Designing a nanobody against an Hpt domain-containing protein

The target is an Hpt domain-containing protein from a Mollicutes bacterium, and the sequence here may be just one domain of it.

Target sequence: MRNVNFLSSKGIDVEKGLELLGDMEMYEEILSDFLDQSSERLDNLSKFKETNDLANYSILVHAIKGDSKYLGFDKLAELAFQHEIESKNNNLEFINDNYNELLKEFKRIIGVIQLYLDQ

Starting nanobody: EVQLVESGGGVVQPGGSLRLSCVASRITLSDKLIAWYRQTPGNQRDWLATILSDGRTVYADSVKGRFTVSRDNAKNTVYLQMNSLRPEDTALYYCRDQEKKYWGQGTLVTVSS

Here is the predicted structure of the unmutated complex.
């Protein structure tokens, strides 16, 4: 049985996620699906940022925000929301200045989830 | 006010298939998290499968490969396709709107020779 307190110790609001989802097996299956999506999402974030494709960038961060809300990744959800709003406003300066913070948090969450699911 | 209504239950032999439907009144299901559960007498409801708002699906280990959830937006309906049914699948089956926490009344599936 996995140690759920590990997730909380790494800043994941598991209690909020379980309040929405109501079932630990469902939560873990959605975590696993998030992890399965992560490599392609990382590649596409880089591509859309480098090509200034803010329309597709906004769609991608919207998806990251949605999953983050289901799973209790509060910081990633807030960052993804900010990037969604600013990309819809064509604010390239914001995206360029704040991309590394978004990427760092996304990679941090991926690492935490991978360690959790490997237990 | 809001009602979820399950249908499609019945009696089927082991190895058979059934397709359950979940229809909502007064809300749209098109972008909702909708989950299927089942319950045997004296037990808690067990989670089986969920369709996410963007159409991705996740399954409990007990039903992976046998059950498939889908959504038909034109009919405002979520389906549970159940294949390779076993006697232990006998239960009352429920759909649920996970965000609003509405339950249906359930539809009975009996797998028996």
């Amino acid at each position: 049985m996995r140690n759920v307190n590990f997730l909380s110790s790494k800043g994941i609001d598991v209690e909020k996620g379980l309040e929405l989802l109501g079932d630990m097996e469902m939560y873990e299956e959605i975590l696993s699906d998030f992890l399965d999506q992560s490599s392609e999402r990382l590649d596409n974030l880089s591509k859309f940022k480098e090509t200034n494709d803010l329309a597709n960038y906004s769609i991608l961060v919207h998806a990251i925000k949605g999953d983050s809300k289901y799973l209790g990744f509060d910081k990633l959800a807030e960052l993804a929301f900010q990037h969604e709003i600013e990309s819809k406003n064509n604010n390239l300066e914001f995206i360029n200045d704040n991309y590394n913070e978004l990427l760092k948090e996304f990679k941090r969450i991926i690492g935490v989830i991978q360690l959790y699911l490997d237990q | 006010e809001v009602q979820l209504v399950e249908s499609g239950g019945g009696v089927v032999q082991p190895g058979g298939s059934l397709r359950l439907s979940c229809v909502a009144s007064r809300i749209t299901l098109s972008d909702k998290l909708i989950a299927w559960y089942r319950q045997t007498p004296g037990n808690q409801r067990d989670w089986l499968a969920t369709i996410l708002s963007d159409g991705r699906t996740v399954y409990a280990d007990s039903v992976k490969g046998r059950f498939t959830v889908s959504r038909d937006n034109a009919k405002n309906t979520v389906y549970l396709q159940m294949n390779s049914l076993r006697p232990e699948d006998t239960a009352l089956y429920y759909c649920r709107d996970q965000e609003k926490k509405y339950w249906g009344q359930g539809t009975l599936v009996t797998v028996s020779s």

The target's site is mostly helical. It mixes hydrophobic L20, L21, M26, I30 and Y70 with acidic E19, D23, E25, E29, D33 and D67, plus Q37 and R41. All structures and binding outcomes here are computer predictions, not measurements.

Each variant is built on and compared with the reference, the best design so far. Replacements are always in the nanobody, and the residues they contact are the target's. Numbering runs sequentially along each chain, with no antibody scheme.

1. Q: In the nanobody's CDR2, L52 rests against the target's I30, and V58 against E29 and I30. What does L52→V/V58→I do?

A: Predicted affinity decreases, so the starting design remains the reference. I58 adds a contact with D33 and the nanobody's L33 reaches L21, but V52 loses I30 and only grazes Y70. Valine may be too short here, though neither replacement is tested alone.

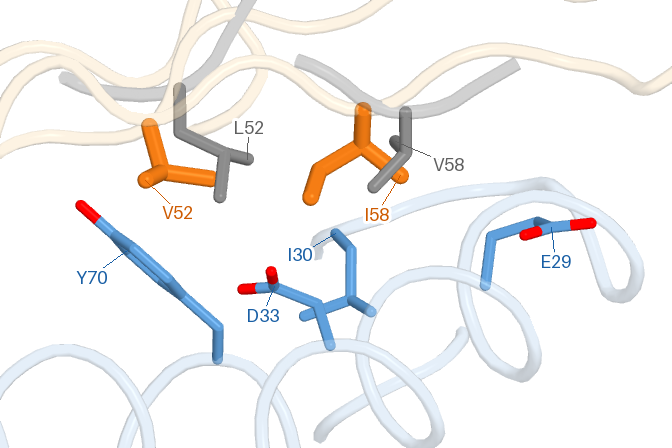
L52→V/V58→I beside target E29, I30, D33 and Y70, with old side chains gray, new ones orange and target residues blue. The close-ups each come from a single predicted structure, whose polar contacts are dashed; a bond that most other predictions lack is treated as absent in the text.

2. Q: Also in CDR2, S53 hydrogen-bonds to Y70, while Y59 only brushes E29. How does S53→G/Y59→G fare?

A: Computed binding goes up, and this becomes the reference. G53 bonds to Y70 through its backbone, and G59 stays marginal. The nanobody's L33 now meets L20, and its L52 meets Y70. Removing side chains may let the loop settle more snugly against the tyrosine.

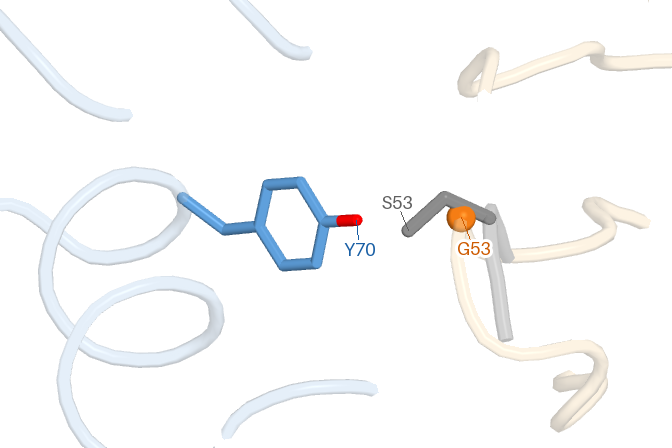
S53→G beside target Y70.

3. Q: L33 in CDR1 lies against L20 and Y70. R56 in CDR2 forms salt bridges with D33 and D67, near the like-charged R41. What follows from L33→P/R56→H?

A: Predicted affinity decreases sharply, and the pair is dropped. No reliable pose emerges. Proline may distort the backbone, and histidine, shorter and mostly neutral, is unlikely to bridge both aspartates.

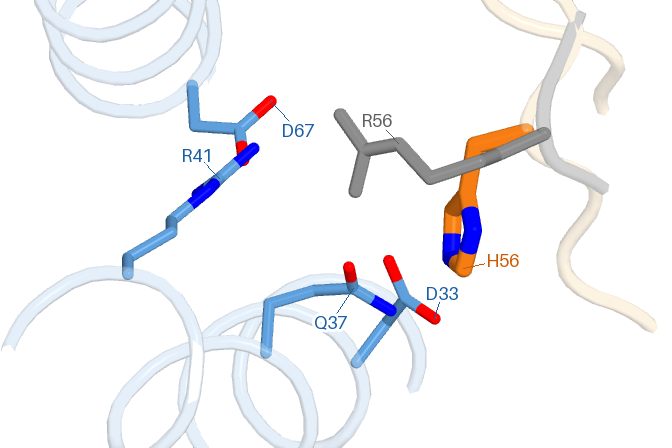
R56→H laid onto the reference pose, with target D33, Q37, R41 and D67.

4. Q: In CDR3, R96 hardly reaches L21, and Q98 hydrogen-bonds to that residue's backbone. What happens with R96→L/Q98→I?

A: The pair is predicted to strengthen binding and is carried forward. I98 sits against L21 and M26, while L96 makes no lasting contact. The nanobody's R56 gains Q37, although its L33 loses L20, and its L52 and G53 lose Y70. Covering the hydrophobic patch may outweigh those losses.

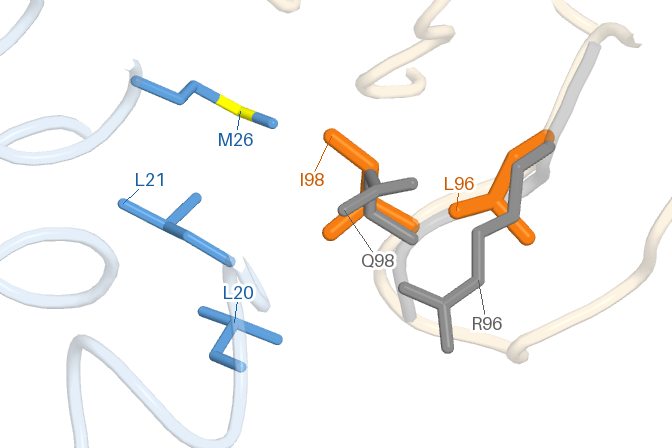
R96→L/Q98→I with target L20, L21 and M26.

5. Q: I98 now touches L21 and M26. Does switching to its isomer, I98→L, matter?

A: Predicted affinity increases, giving a new reference. L98 keeps both partners, while the nanobody's L33 regains L20, and its L52 and G53 regain Y70. Leucine branches farther from the backbone, which may let it fill the patch without displacing the other loops.

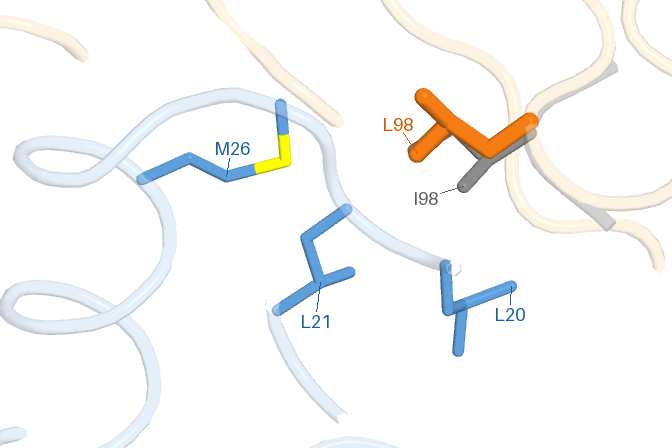
I98→L with target L20, L21 and M26.

6. Q: In CDR2, T50 contacts M26, and L52 spans I30 and Y70. What comes of T50→S/L52→P?

A: Computed binding goes down steeply, and the reference stands. The nanobody cannot be placed with confidence. Serine lacks a methyl group that may serve M26, and proline could bend the loop, so either might be responsible.

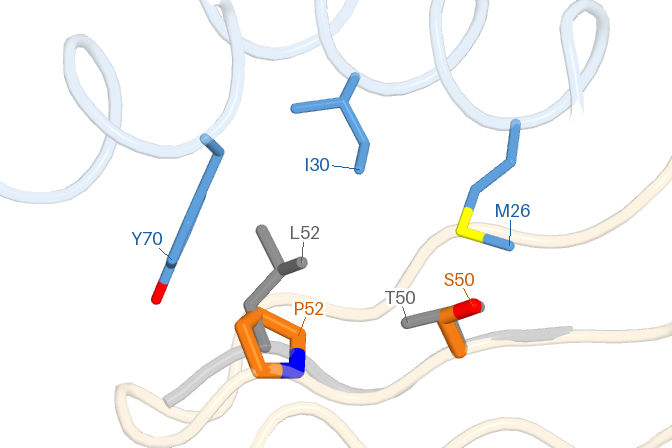
T50→S/L52→P laid onto the reference pose, with target M26, I30 and Y70.

7. Q: G59 skims E29, and K101 in CDR3 hydrogen-bonds to the backbone of E19 and L20. What is the effect of G59→Y/K101→G?

A: This variant is predicted to weaken binding greatly and is set aside. Its pose is uncertain. Glycine cannot offer the lysine's amino group to backbone carbonyls, a plausible cost, though this pair alone cannot separate the two replacements.

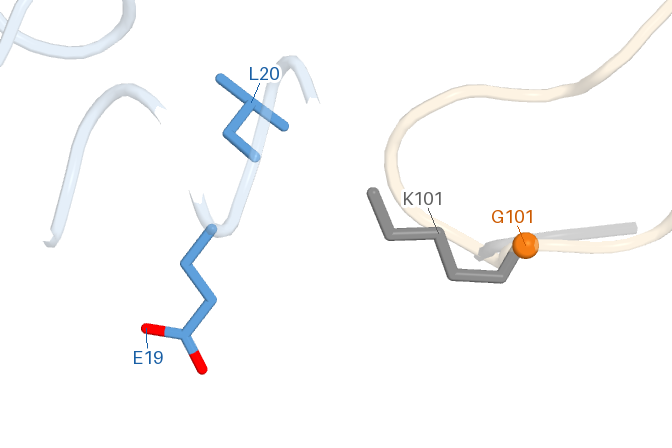
K101→G laid onto the reference pose, with target E19 and L20.

8. Q: L52 touches I30 and Y70, and V58 touches E29 and I30. How about L52→I/V58→Y?

A: Predicted affinity decreases a great deal, so neither is kept. Y58 retains its partners and adds a hydrogen bond to D33, but I52 holds only Y70, and the nanobody's G53 loses its bond to that tyrosine. The altered shapes may push CDR2 out of position.

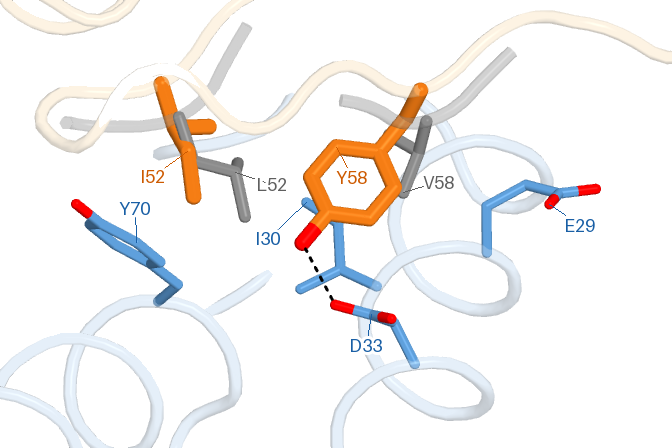
L52→I/V58→Y with target E29, I30, D33 and Y70.

9. Q: L98 covers L21 and M26. What if L98→Q restores the original residue?

A: Computed binding goes down, and leucine stays. Q98 hydrogen-bonds to the backbone of L20 and L21 and still leans on L21, but loses M26. Nonpolar coverage seems to be worth more here than those bonds.

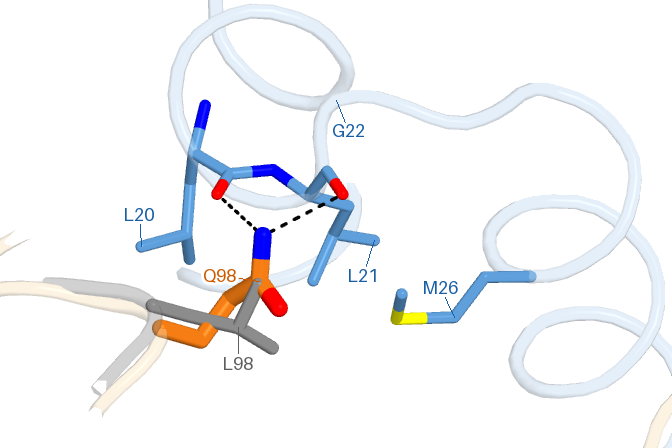
L98→Q with target L20, L21, G22 and M26.

10. Q: L33 contacts L20 and Y70, and E99 in CDR3 also lies against L20. Where does L33→V/E99→L lead?

A: To a large decrease in predicted affinity, leaving the reference unchanged. L99 still meets L20, but V33 keeps only Y70. The nanobody's L52 loses I30, and its G53 loses the bond to Y70. Valine may be too short to span both partners, though removing the glutamate could also matter.

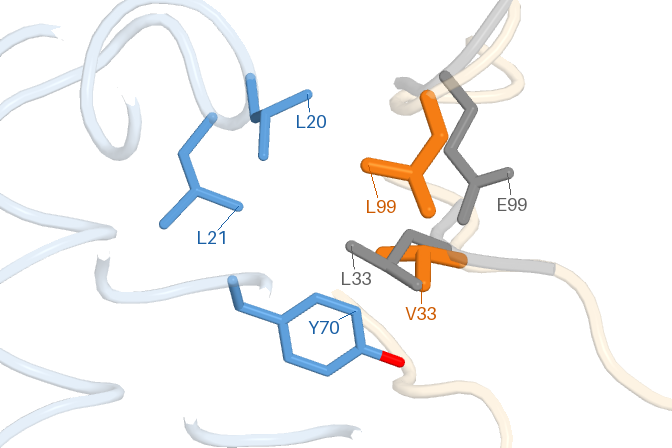
L33→V/E99→L with target L20, L21 and Y70.

11. Q: G59 makes only glancing contact with the acidic E29. What does G59→R bring?

A: Computed binding is about the same, and the reference is retained. R59 scarcely reaches E29 and forms no salt bridge, which probably explains why the opposite charge adds nothing.

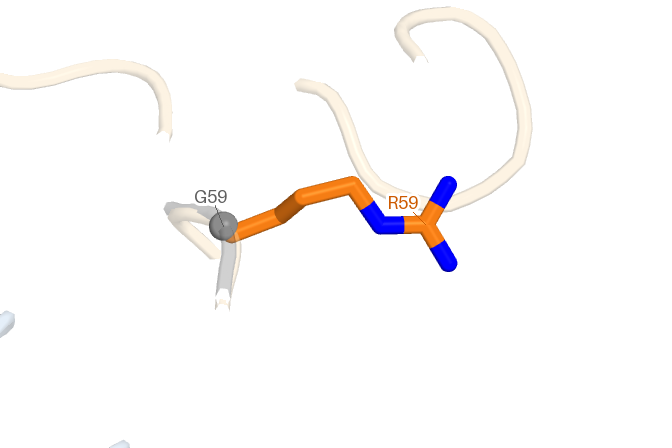
G59→R, with no target residue close enough to draw.

12. Q: With G59 still at the fringe of E29, what does G59→Y do alone?

A: Predicted affinity holds roughly level, and glycine stays. Y59 is just as peripheral. This points to K101→G as the cause of the loss in variant 7, and suggests that S53→G supplies the gain in variant 2.

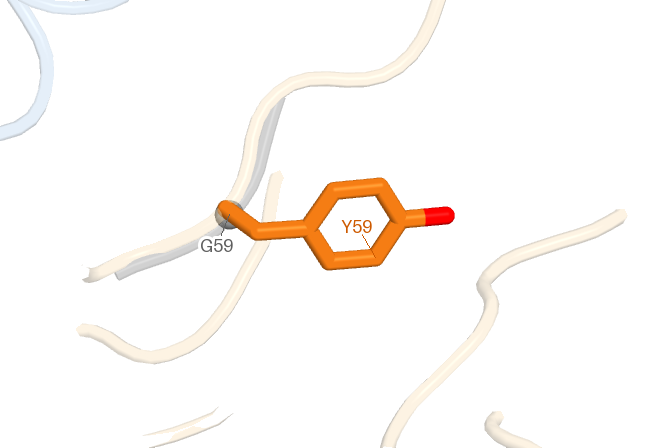
G59→Y, with no target residue near enough to show.

13. Q: L33 and L52 share Y70, and touch L20 and I30 respectively. How does L33→R/L52→Y turn out?

A: Computed binding goes down sharply, and the variant is discarded. There is no dependable pose to inspect, but a charge and a bulky ring may fit poorly where two leucines meet hydrophobic surface.

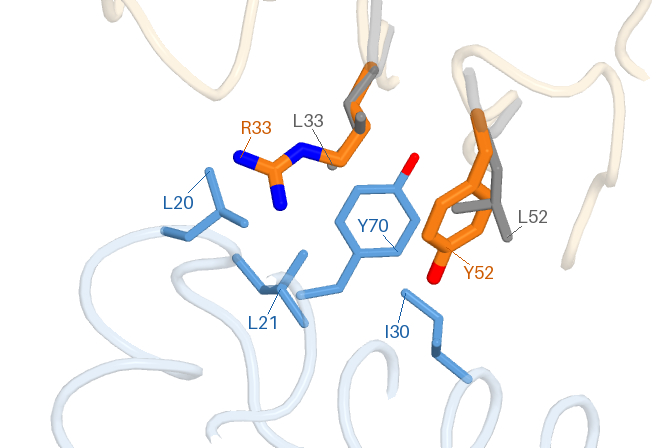
L33→R/L52→Y laid onto the reference pose, with target L20, L21, I30 and Y70.

14. Q: L33 sits against L20 and Y70. What results from L33→N, a side chain of similar size?

A: This single replacement is predicted to weaken binding severely, so the leucine remains. No trustworthy pose is found. Since asparagine is roughly leucine's shape but polar, the position probably needs hydrophobic character.

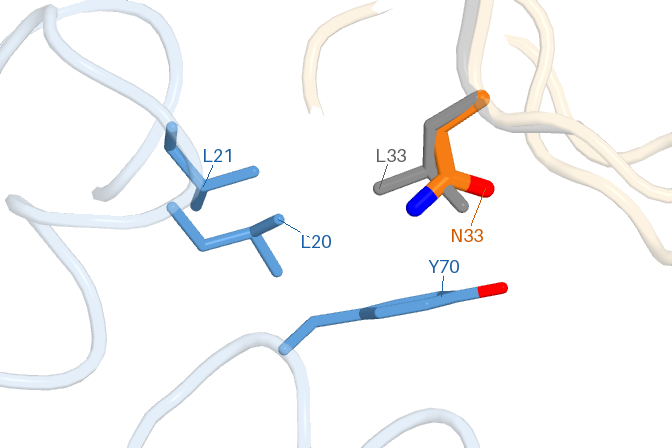
L33→N laid onto the reference pose, with target L20, L21 and Y70.

15. Q: L33 meets L20 and Y70, while V58 meets E29 and I30. What about L33→M/V58→M?

A: Predicted affinity decreases markedly, and the reference holds. Both methionines keep the old contacts, and M58 adds D33. Yet the nanobody's L52 loses I30, and its G53 loses the bond to Y70. Hydrophobicity alone seems insufficient, perhaps because longer side chains shift CDR2.

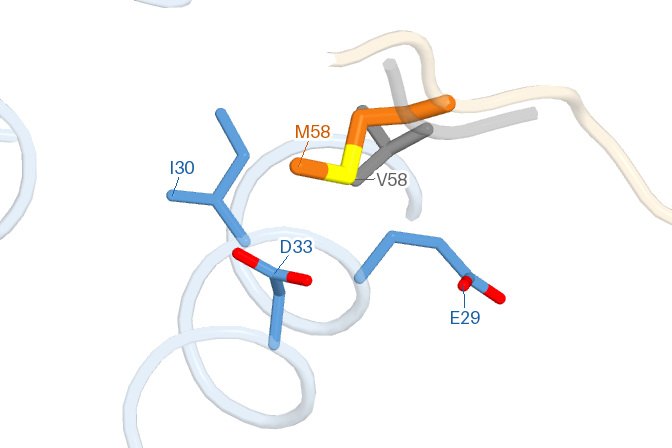
V58→M with target E29, I30 and D33.

16. Q: L52 lies across I30 and Y70, and G59 just brushes E29. What does L52→N/G59→T do?

A: Computed binding goes down a long way, and the pair is not kept. The pose is unresolved. Because position 59 tolerates both arginine and tyrosine, the likelier cause is the polar asparagine at 52.

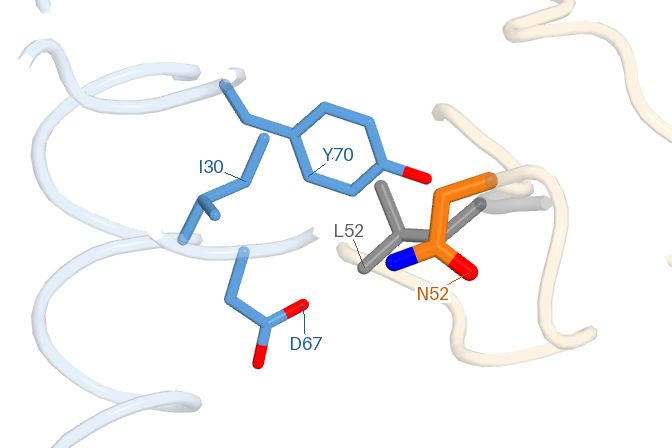
L52→N laid onto the reference pose, with target I30, D67 and Y70.

The best design is variant 5, which differs from the start by S53→G/Y59→G/R96→L/Q98→L. Its predicted binding is far stronger than the starting nanobody's, and its interface is modelled with confidence.

Final nanobody: EVQLVESGGGVVQPGGSLRLSCVASRITLSDKLIAWYRQTPGNQRDWLATILGDGRTVGADSVKGRFTVSRDNAKNTVYLQMNSLRPEDTALYYCLDLEKKYWGQGTLVTVSS

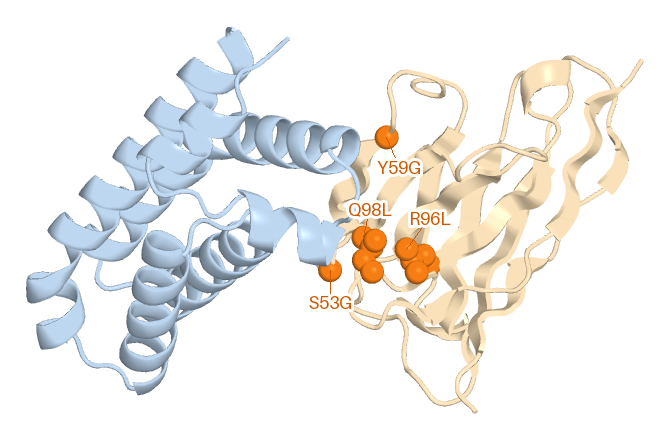
The whole final complex, with the target pale blue, the nanobody pale orange and side chains that differ from the start as orange spheres.

Against this target, the predictions favor closely fitted hydrophobic side chains. The clearest cases are leucine at nanobody position 98, over the target's L21 and M26, and leucine at 33, across its L20 and Y70. Paired replacements also suggest keeping leucine at 52 against I30 and Y70, glycine at 53 for a backbone bond to Y70, a compact valine at 58, and lysine at 101 for bonds to the target's backbone.

The modelled interface also uses the nanobody's R56 for salt bridges to D33 and D67, its T50 against M26, and its E99 against L20, though none is replaced alone. Framework W47 covers the target's D23, E25, M26 and E29, while framework D61 and K64 bond to E25 and E29 respectively. These framework positions are untested. Position 59 appears permissive.

The predictions disfavor polar residues at nanobody positions 33 and 98 and, less directly, polarity at 52, proline at 33 or 52, and extra bulk at 58. Every variant that reaches the target's D33 from position 58 also loses the contact between position 52 and I30, and has lower predicted affinity.